Antibody Fv variants against a polymerase beta nucleotidyltransferase domain

The binder covers two helical stretches, an adjoining loop and a few nearby aspartates on a bacterial polymerase beta nucleotidyltransferase domain-containing protein. The surface mixes acidic, amide and nonpolar side chains. All structures and outcomes here are computed predictions, and none has been tested by experiment.

Target sequence: MTPILDLTPTQQALLMQLMQQFIPGIRVWAFGSRVKGNARPSSDLDLVVFSKPSQRSQVFALQEALEESNLPFNVDLLIWDEIPDNFKTTIQNGFIELGVNAARKR

Starting Fv: VH: QVQLVQSGAEVKKPGASVKVSCKASGYTSEAYAMHWVRQAPGQGLEWMGRIFVVIDDQKYAPRLQDRVTMTRDTSTSTVYMELSSLRSEDTAVYYCARKDLYNIELFYWGQGTTVTVSS VL: DVVMTQSPLSLPVTLGQPASISCKSSQSLLRRNGRTFLNWFQQRPGQSPRRLIYEASNRASGVPDRFSGSGSGTDFTLKISRVEAEDVGVYYCMQQQGGTMTFGQGTRLEIK

The predicted pose of the binder on its target:
């Protein structure tokens, strides 16, 4: 089964615009129900970013921008280096990489 | 040190339109959302909608969505709120407001623009 | 749609005494990430509003420490430990979800 990010084309375009505006060049993975194929329209979007400590303000600003946006669900934005190791393992078992380059699928 | 400066007071007749401006100064980022909130005399605060400036994306309060339009002019760091088909109950002070996306303890309000709708 | 209900709507207080304002939401404001987008604003007579509290309990920049916010889920409280004359005005709670703002009706604080 090929993993597909469960967002409408409009939602994905909005997400990518905000990511490019606030965190250009930072790797982002999507995980959770929208990657596993069991999301509802109201399900959260779970993201993790691979930011440096010096980029924390950009990541925080992106989180605030997502809250201001027209996305009809919550976006949970995590920083890779700030989450527990057992949670990293869970994410590594099911993610899609987002970005300007082709997304890496699992 | 953001300041939000709004256009001056307006007097309008029923059925007309009004366009209120809100100019941001004192900052370099254009990645923000601007909200519009109005207050009728002696009444509380009513959210009208918002425009996310950098992506030109709008969301309006459902009871106003047929009459309100929010636009931007990025060259002048100005946003506009236009309300059409004015009624006497649209008499209010109109505020622009935003939070700071990089420093969430800061929240900015314009000085307000009085719009009076009278026959 | 979220409804924000304040009580009391009118609050006469003696100078130097505490004041307490309640705000109730028709839906929980607690996000899965633990954040709660509940704000308190003060509007002095003839002025634009200013934010006192963000995320339920954090004082905004420049707000005196006599103001405090508390609560979670659906029930929130703004407290003023010792009311001063400059505190006269209308106080609003506001929630922000999905890019929208919803205000409570306002509580008018007066010195009696």
């Amino acid at each position: 089964m090929t993993p597909i990010l469960d967002l409408t084309p409009t939602q994905q375009a909005l997400l990518m615009q905000l990511m490019q505006q606030f965190i250009p060049g930072i790797r982002v993975w999507a995980f959770g129900s929208r990657v596993k194929g069991n999301a509802r329209p109201s399900s959260d979007l779970d993201l993790v970013v691979f930011s440096k400590p010096s980029q924390r303000s950009q990541v925080f600003a992106l989180q605030e921008a997502l809250e201001e946006s027209n996305l009809p669900f919550n976006v949970d934005l995590l920083i890779w280096d700030e989450i527990p190791d057992n949670f990293k393992t869970t994410i590594q078992n099911g993610f899609i990489e987002l970005g300007v380059n082709a997304a890496r699928k699992r | 040190q953001v300041q939000l400066v709004q256009s001056g007071a307006e007097v309008k007749k029923p059925g007309a339109s009004v366009k209120v401006s809100c100019k941001a100064s004192g900052y370099t980022s254009e990645a923000y959302a601007m909200h519009w909130v109005r207050q009728a005399p002696g009444q509380g605060l009513e959210w009208m909608g918002r425009i996310f400036v950098v992506i030109d994306d709008q969301k309006y309060a459902p009871r106003l969505q047929d009459r309100v339009t929010m636009t931007r002019d990025t060259s002048t760091s100005t946003v506009y709120m236009e309300l059409s088909s004015l009624r006497s109950e649209d008499t209010a002070v109109y505020y622009c407001a935003r939070k700071d996306l990089y420093n969430i303890e800061l929240f900015y309000w314009g000085q307000g623009t009085t719009v009076t709708v009278s026959s | 749609d979220v409804v924000m209900t304040q009580s009391p709507l009118s609050l006469p207080v003696t100078l130097g005494q505490p004041a307490s304002i309640s705000c109730k939401s028709s839906q929980s404001l607690l996000r899965r990430n633990g954040r709660t987008f509940l704000n308190w604003f003060q509007q002095r007579p003839g002025q634009s509003p200013r934010r006192l509290i963000y995320e339920a309990s954090n004082r905004a920049s420049g707000v005196p420490d006599r103001f405090s916010g508390s609560g979670s889920g659906t029930d929130f409280t703004l407290k003023i430990s010792r009311v001063e004359a400059e505190d006269v005005g209308v106080y609003y709670c506001m929630q922000q979800q999905g890019g929208t703002m919803t205000f409570g009706q306002g509580t008018r604080l007066e010195i009696k």

Binder residues carry H: for the heavy chain or L: for the light chain, and target residues have no prefix. Numbering is sequential along each chain, with no antibody scheme applied. Each candidate is built on the baseline, the best design so far, and compared with it.

Candidate 1. The swap H:D57→N replaces a CDR-H2 aspartate that hydrogen bonds to N70 in the target's loop. Predicted binding is weaker, and the baseline stays. Asparagine still bonds to N70, so the contacts do not explain the drop. Since the two side chains are nearly the same shape, the lost negative charge may matter.

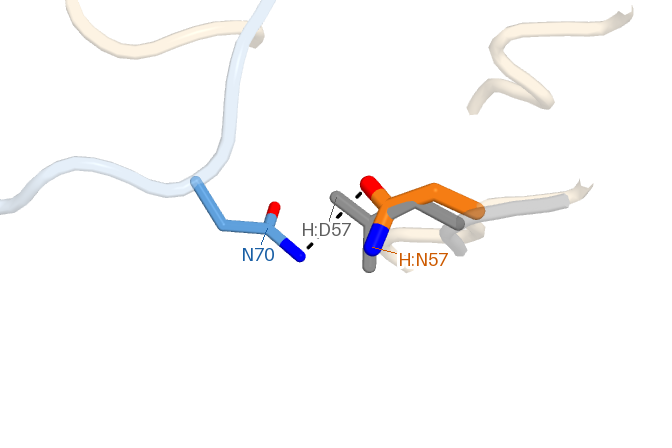
H:D57→N beside N70, with the old side chain in gray, the new one in orange and the target in blue. In every panel, a dashed line is a polar contact in that particular model; only those that persist from model to model count as bonds in the text.

Candidate 2. H:R50→S shortens a CDR-H2 arginine that hydrogen bonds to N70 and the backbone of E68. Predicted binding is about the same, so arginine remains. Serine only grazes N70, and the light chain's contacts shift: L:R31 and L:R32 reach D76 and L:N33 bonds to the target backbone, while a salt bridge to D44 disappears. The gains may offset the losses.

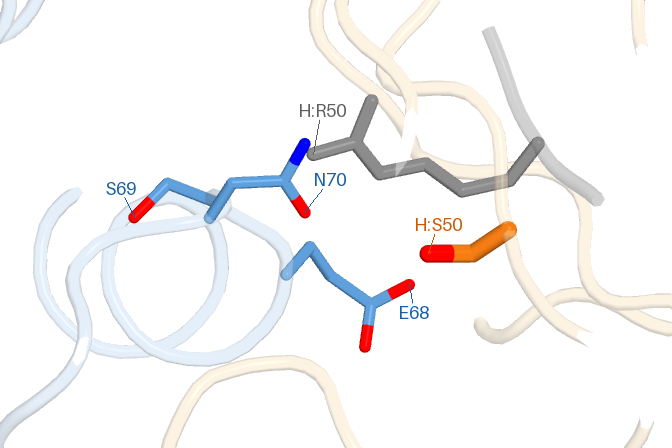
H:R50→S with target residues E68, S69 and N70.

Candidate 3. Two swaps come together, H:L101→W and L:R35→Y. The CDR-H3 leucine rests against F22, E64 and A65, and the CDR-L1 arginine forms a salt bridge with E64. The pair is expected to hurt, and neither is kept. Tryptophan touches F22, A65 and E68, while tyrosine lies against F60. Both positions thus let go of E64. The missing charge pair is a plausible cause, but this candidate cannot separate the two swaps.

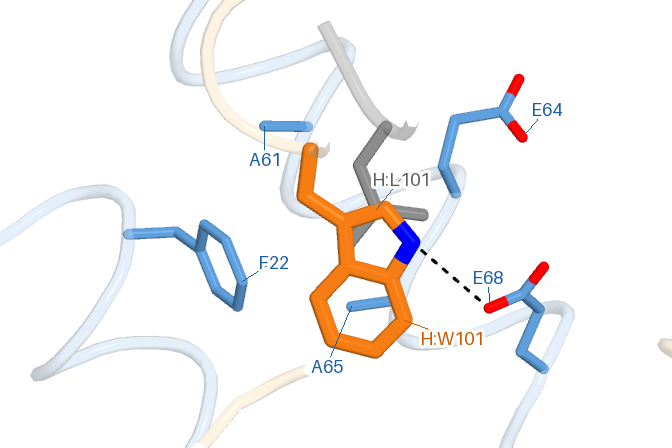
H:L101→W among F22, A61, E64, A65 and E68.

Candidate 4. H:K99→H changes the CDR-H3 lysine that forms salt bridges with both E64 and E68. Predicted binding is far weaker, and lysine stays. Histidine makes only a hydrogen bond to E68, while H:A33 and H:H35 lose their contacts with that glutamate and H:R50 loses its bond to N70. A shorter, mostly neutral side chain probably cannot hold the two acids, and the surrounding interface shifts.

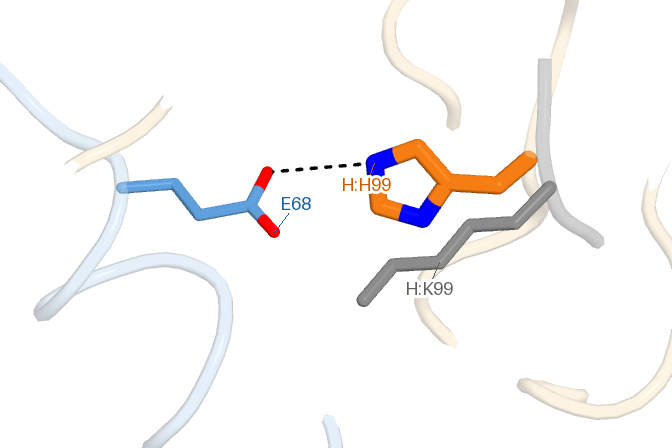
H:K99→H near E68, with the old binder laid onto the new pose.

Candidate 5. In CDR-H3, H:I104→F puts an aromatic ring in place of an isoleucine that leans on E64. The swap is expected to hurt and is set aside. Phenylalanine keeps E64 and adds F60, so the contacts offer no clear reason. The ring may simply fit this space less well.

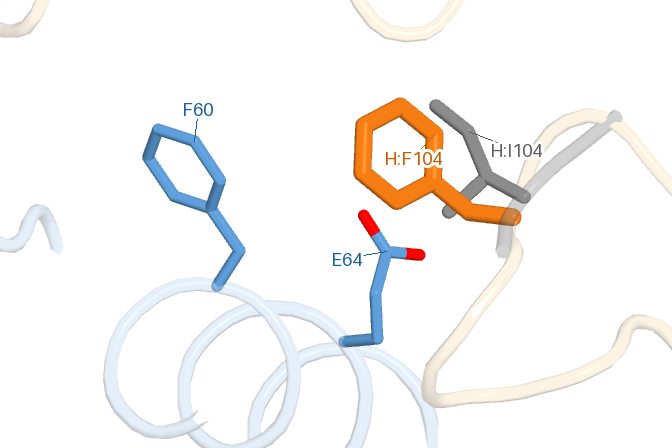
H:I104→F next to F60 and E64.

Candidate 6. L:R35→S alters the light-chain arginine paired with E64, this time alone. Predicted binding is weaker, leaving the baseline as it is. Serine makes no lasting contact with the target, and the contacts of H:L101 with A65 and H:I104 with E64 also go. Both replacements of this arginine remove the salt bridge, which suggests that E64 is best met by a positive charge here.

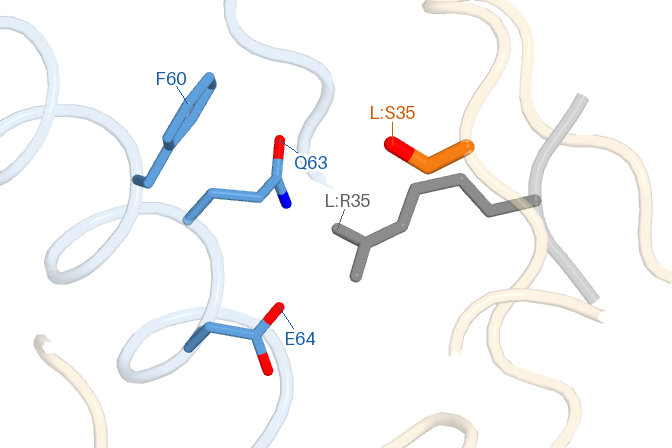
L:R35→S with F60, Q63 and E64.

Candidate 7. L:Q96→Y replaces a CDR-L3 glutamine that hydrogen bonds to E68. There is little change in predicted binding, and glutamine is retained. Tyrosine preserves the bond and adds contact with E67, while elsewhere H:I104 leaves E64 and L:R31 loses its bond to N74. Either polar side chain seems able to serve at this position.

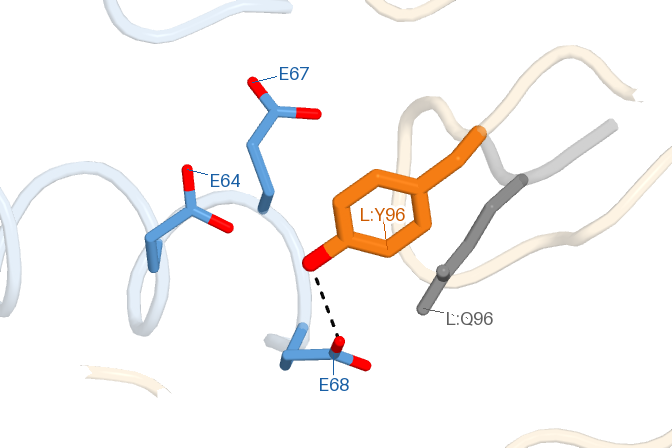
L:Q96→Y with E64, E67 and E68.

Candidate 8. L:Q97→L changes the next CDR-L3 residue, a glutamine with no consistent target contact. Predicted binding is stronger, and this becomes the baseline. Leucine itself only brushes E67, but the backbone of L:G98 gains a hydrogen bond to that glutamate, even as H:F52, H:L101 and H:Y102 each lose some packing. The effect may be indirect, with leucine favoring a loop shape that presents its backbone to E67.

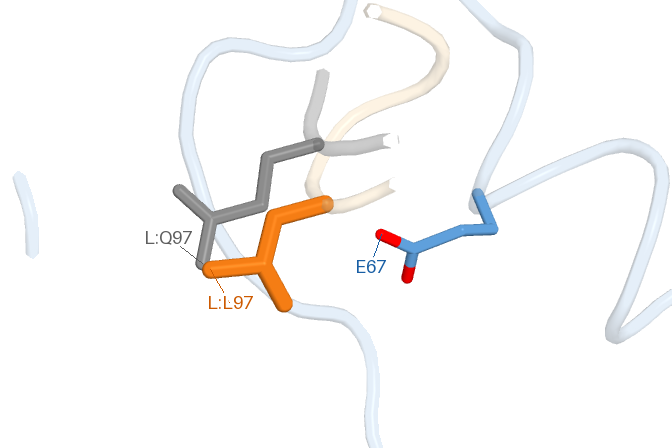
L:Q97→L near E67.

Candidate 9. H:K59→E is combined with H:I104→V. In the current baseline, the CDR-H2 lysine bonds to the backbone of S69 and lies along N70, while the isoleucine touches F60 and E64. Together the swaps are expected to hurt badly, and both are dropped. Valine keeps the same partners, but glutamate hardly reaches N70, and H:R50, H:D57 and H:Q58 all lose their hydrogen bonds to it. This points to the charge reversal disturbing the N70 network, although a share for valine cannot be excluded.

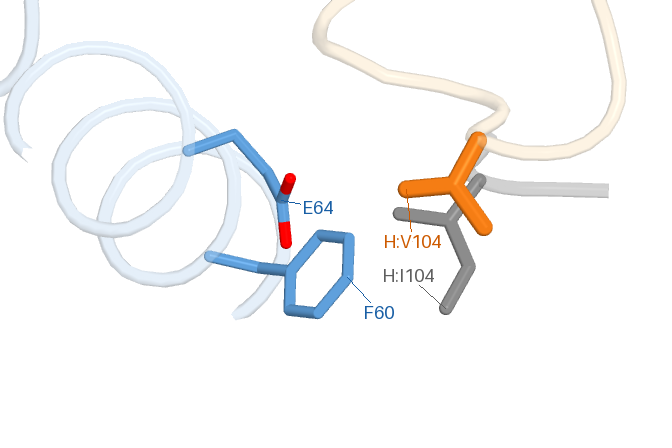
H:I104→V beside F60 and E64.

Candidate 10. H:D57→E lengthens the aspartate that bonds to N70 by one methylene group. The swap is expected to help and joins L:L97 in the baseline. Glutamate bonds to both the side chain and the backbone of N70 and also touches S69 and the target's L14. The heavy-chain packing lost in candidate 8 returns. Read alongside candidate 1, this suggests that the position prefers an acid, and that extra reach places it better.

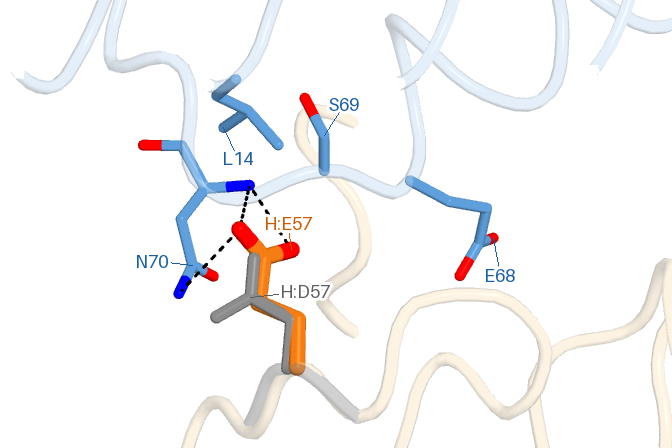
H:D57→E with target residues L14, E68, S69 and N70.

Candidate 11. H:I55→L moves the branch point of a CDR-H2 side chain that sits against Q17 and L18 on a target helix. Predicted binding is weaker, so isoleucine stays. Leucine keeps both partners and adds L14, but H:E57 loses L14, H:V54 loses Q21 and H:F52 loses F22. Its different shape may win one contact at the expense of its neighbors' fit.

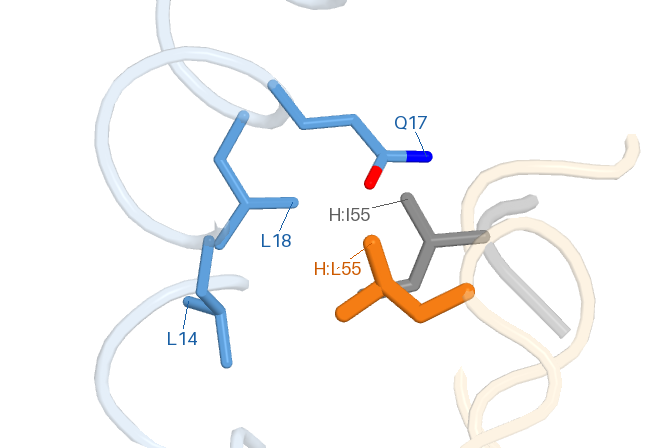
H:I55→L against target residues L14, Q17 and L18.

Candidate 12. H:A33→H enlarges a CDR-H1 alanine that touches E68. The result is much weaker predicted binding, and the swap is not kept. Histidine hydrogen bonds to E68, as does L:Q96, yet H:F52 comes away from E68, H:V54 from F22 and H:E57 from L14. The ring probably crowds a close-fitting spot, at a cost the new hydrogen bonds do not repay.

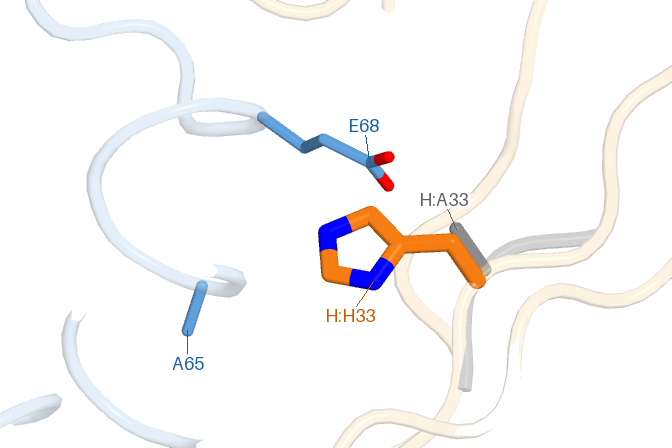
H:A33→H beside A65 and E68.

Candidate 13. H:F52→L and H:L101→F exchange residue types between CDR-H2 and CDR-H3. The phenylalanine contacts the target's L18, F22, A65, E68 and S69, and the leucine contacts F22, E64 and A65. Predicted binding is stronger, and both swaps enter the baseline. H:L52 retains only S69, whereas H:F101 spreads across F22, A61, E64, A65 and E68. A ring may cover the patch between the helices better from CDR-H3, but neither swap is tested alone, so the credit belongs to the pair.

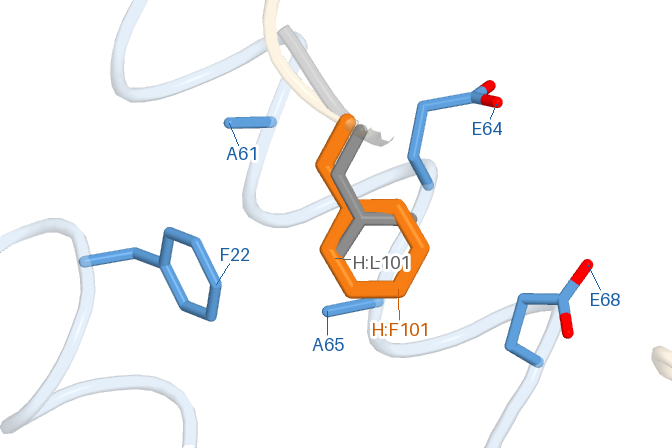
H:L101→F among F22, A61, E64, A65 and E68.

Candidate 14. H:F101→A and H:Y102→P replace adjacent CDR-H3 rings. The phenylalanine covers the patch just described, and the tyrosine rests on F22, S57 and A61. These swaps are expected to hurt greatly, and the baseline holds. Alanine reaches only A61, and proline scarcely meets S57. Losing the cover over F22 and the neighboring helix is the likely cause, and proline may also bend the loop. The cost of each swap alone is unknown.

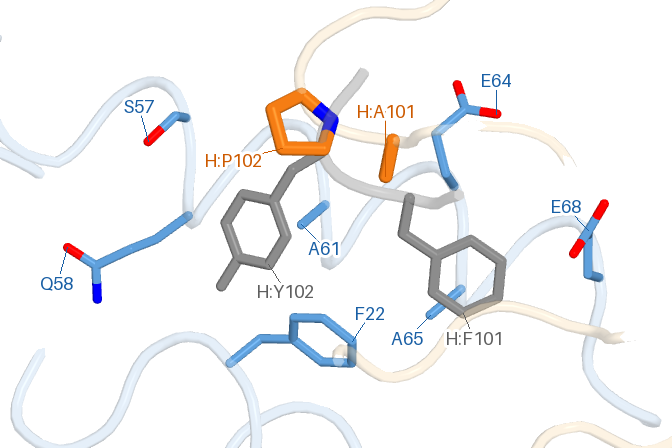
H:F101→A and H:Y102→P with target residues including F22, S57, A61 and E64.

Candidate 15. H:K59→T changes the lysine that bonds to the S69 backbone and lies along N70. Predicted binding is weaker, and lysine is kept. Threonine hydrogen bonds to N70 but gives up the bond to S69. As in candidate 9, the result is consistent with this part of the loop preferring a long, positively charged side chain.

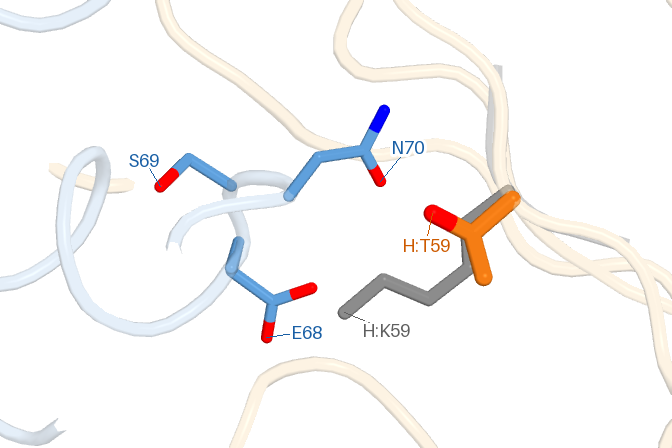
H:K59→T with E68, S69 and N70.

Candidate 16. L:Q96→Y is tried on the current baseline, where the glutamine only skims E67 and E68. Predicted binding is again essentially unchanged, and the swap is not carried forward. Tyrosine makes just a glancing contact with E67. Similar outcomes in two backgrounds suggest that little depends on the choice between these residues.

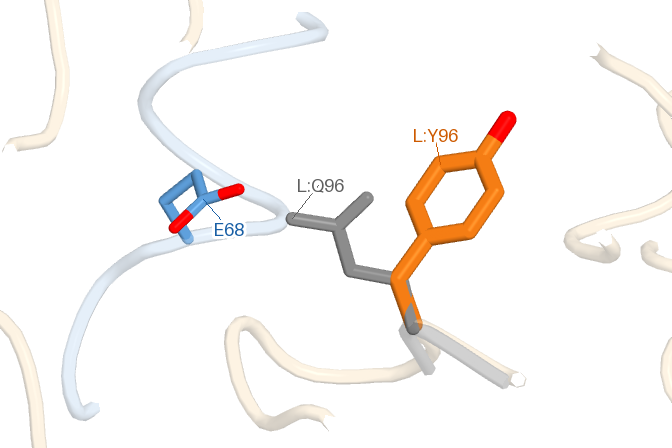
L:Q96→Y near E68.

The best design overall is candidate 13, which carries L:Q97→L, H:D57→E, H:F52→L and H:L101→F. Its predicted binding is far stronger than that of the starting Fv, and its interface is modelled with confidence.

Final Fv: VH: QVQLVQSGAEVKKPGASVKVSCKASGYTSEAYAMHWVRQAPGQGLEWMGRILVVIDEQKYAPRLQDRVTMTRDTSTSTVYMELSSLRSEDTAVYYCARKDFYNIELFYWGQGTTVTVSS VL: DVVMTQSPLSLPVTLGQPASISCKSSQSLLRRNGRTFLNWFQQRPGQSPRRLIYEASNRASGVPDRFSGSGSGTDFTLKISRVEAEDVGVYYCMQQLGGTMTFGQGTRLEIK

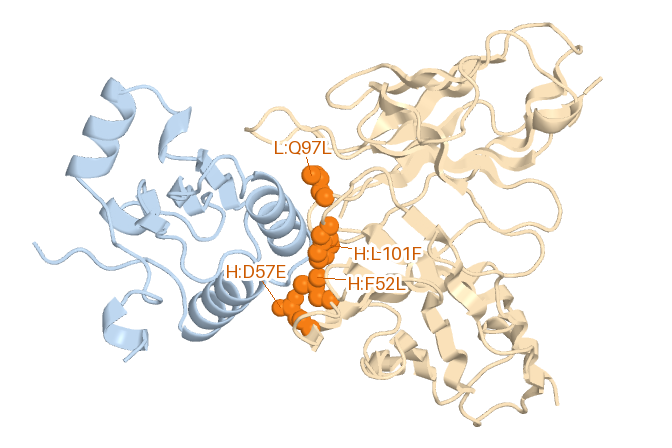
The whole final complex, with the target in pale blue, the binder in pale orange and the side chains that differ from the start as orange spheres.

Against this target, the predictions favor positive charge facing the acidic helix, with H:K99 between E64 and E68 and L:R35 on E64. L:R31 pairs with E67, and L:R32 with D44, D46 and D76, though neither arginine is varied. E67 also takes hydrogen bonds from the CDR-L3 backbone, apparently aided by leucine at L:97. Over the nonpolar patch of F22, A61 and A65, the favored arrangement has aromatic rings at H:101 and H:102 together with leucine at H:52. At S69 and N70, it has a long acid at H:57 and lysine at H:59.

The predictions argue against removing the positive charges around E64, neutralizing H:57, shortening H:59 or stripping both rings from H:101 and H:102. They also favor a small residue at H:33 and keeping isoleucine at H:55 and H:104, where replacements add contacts yet weaken predicted binding. H:50 and L:96 tolerate the swaps tried.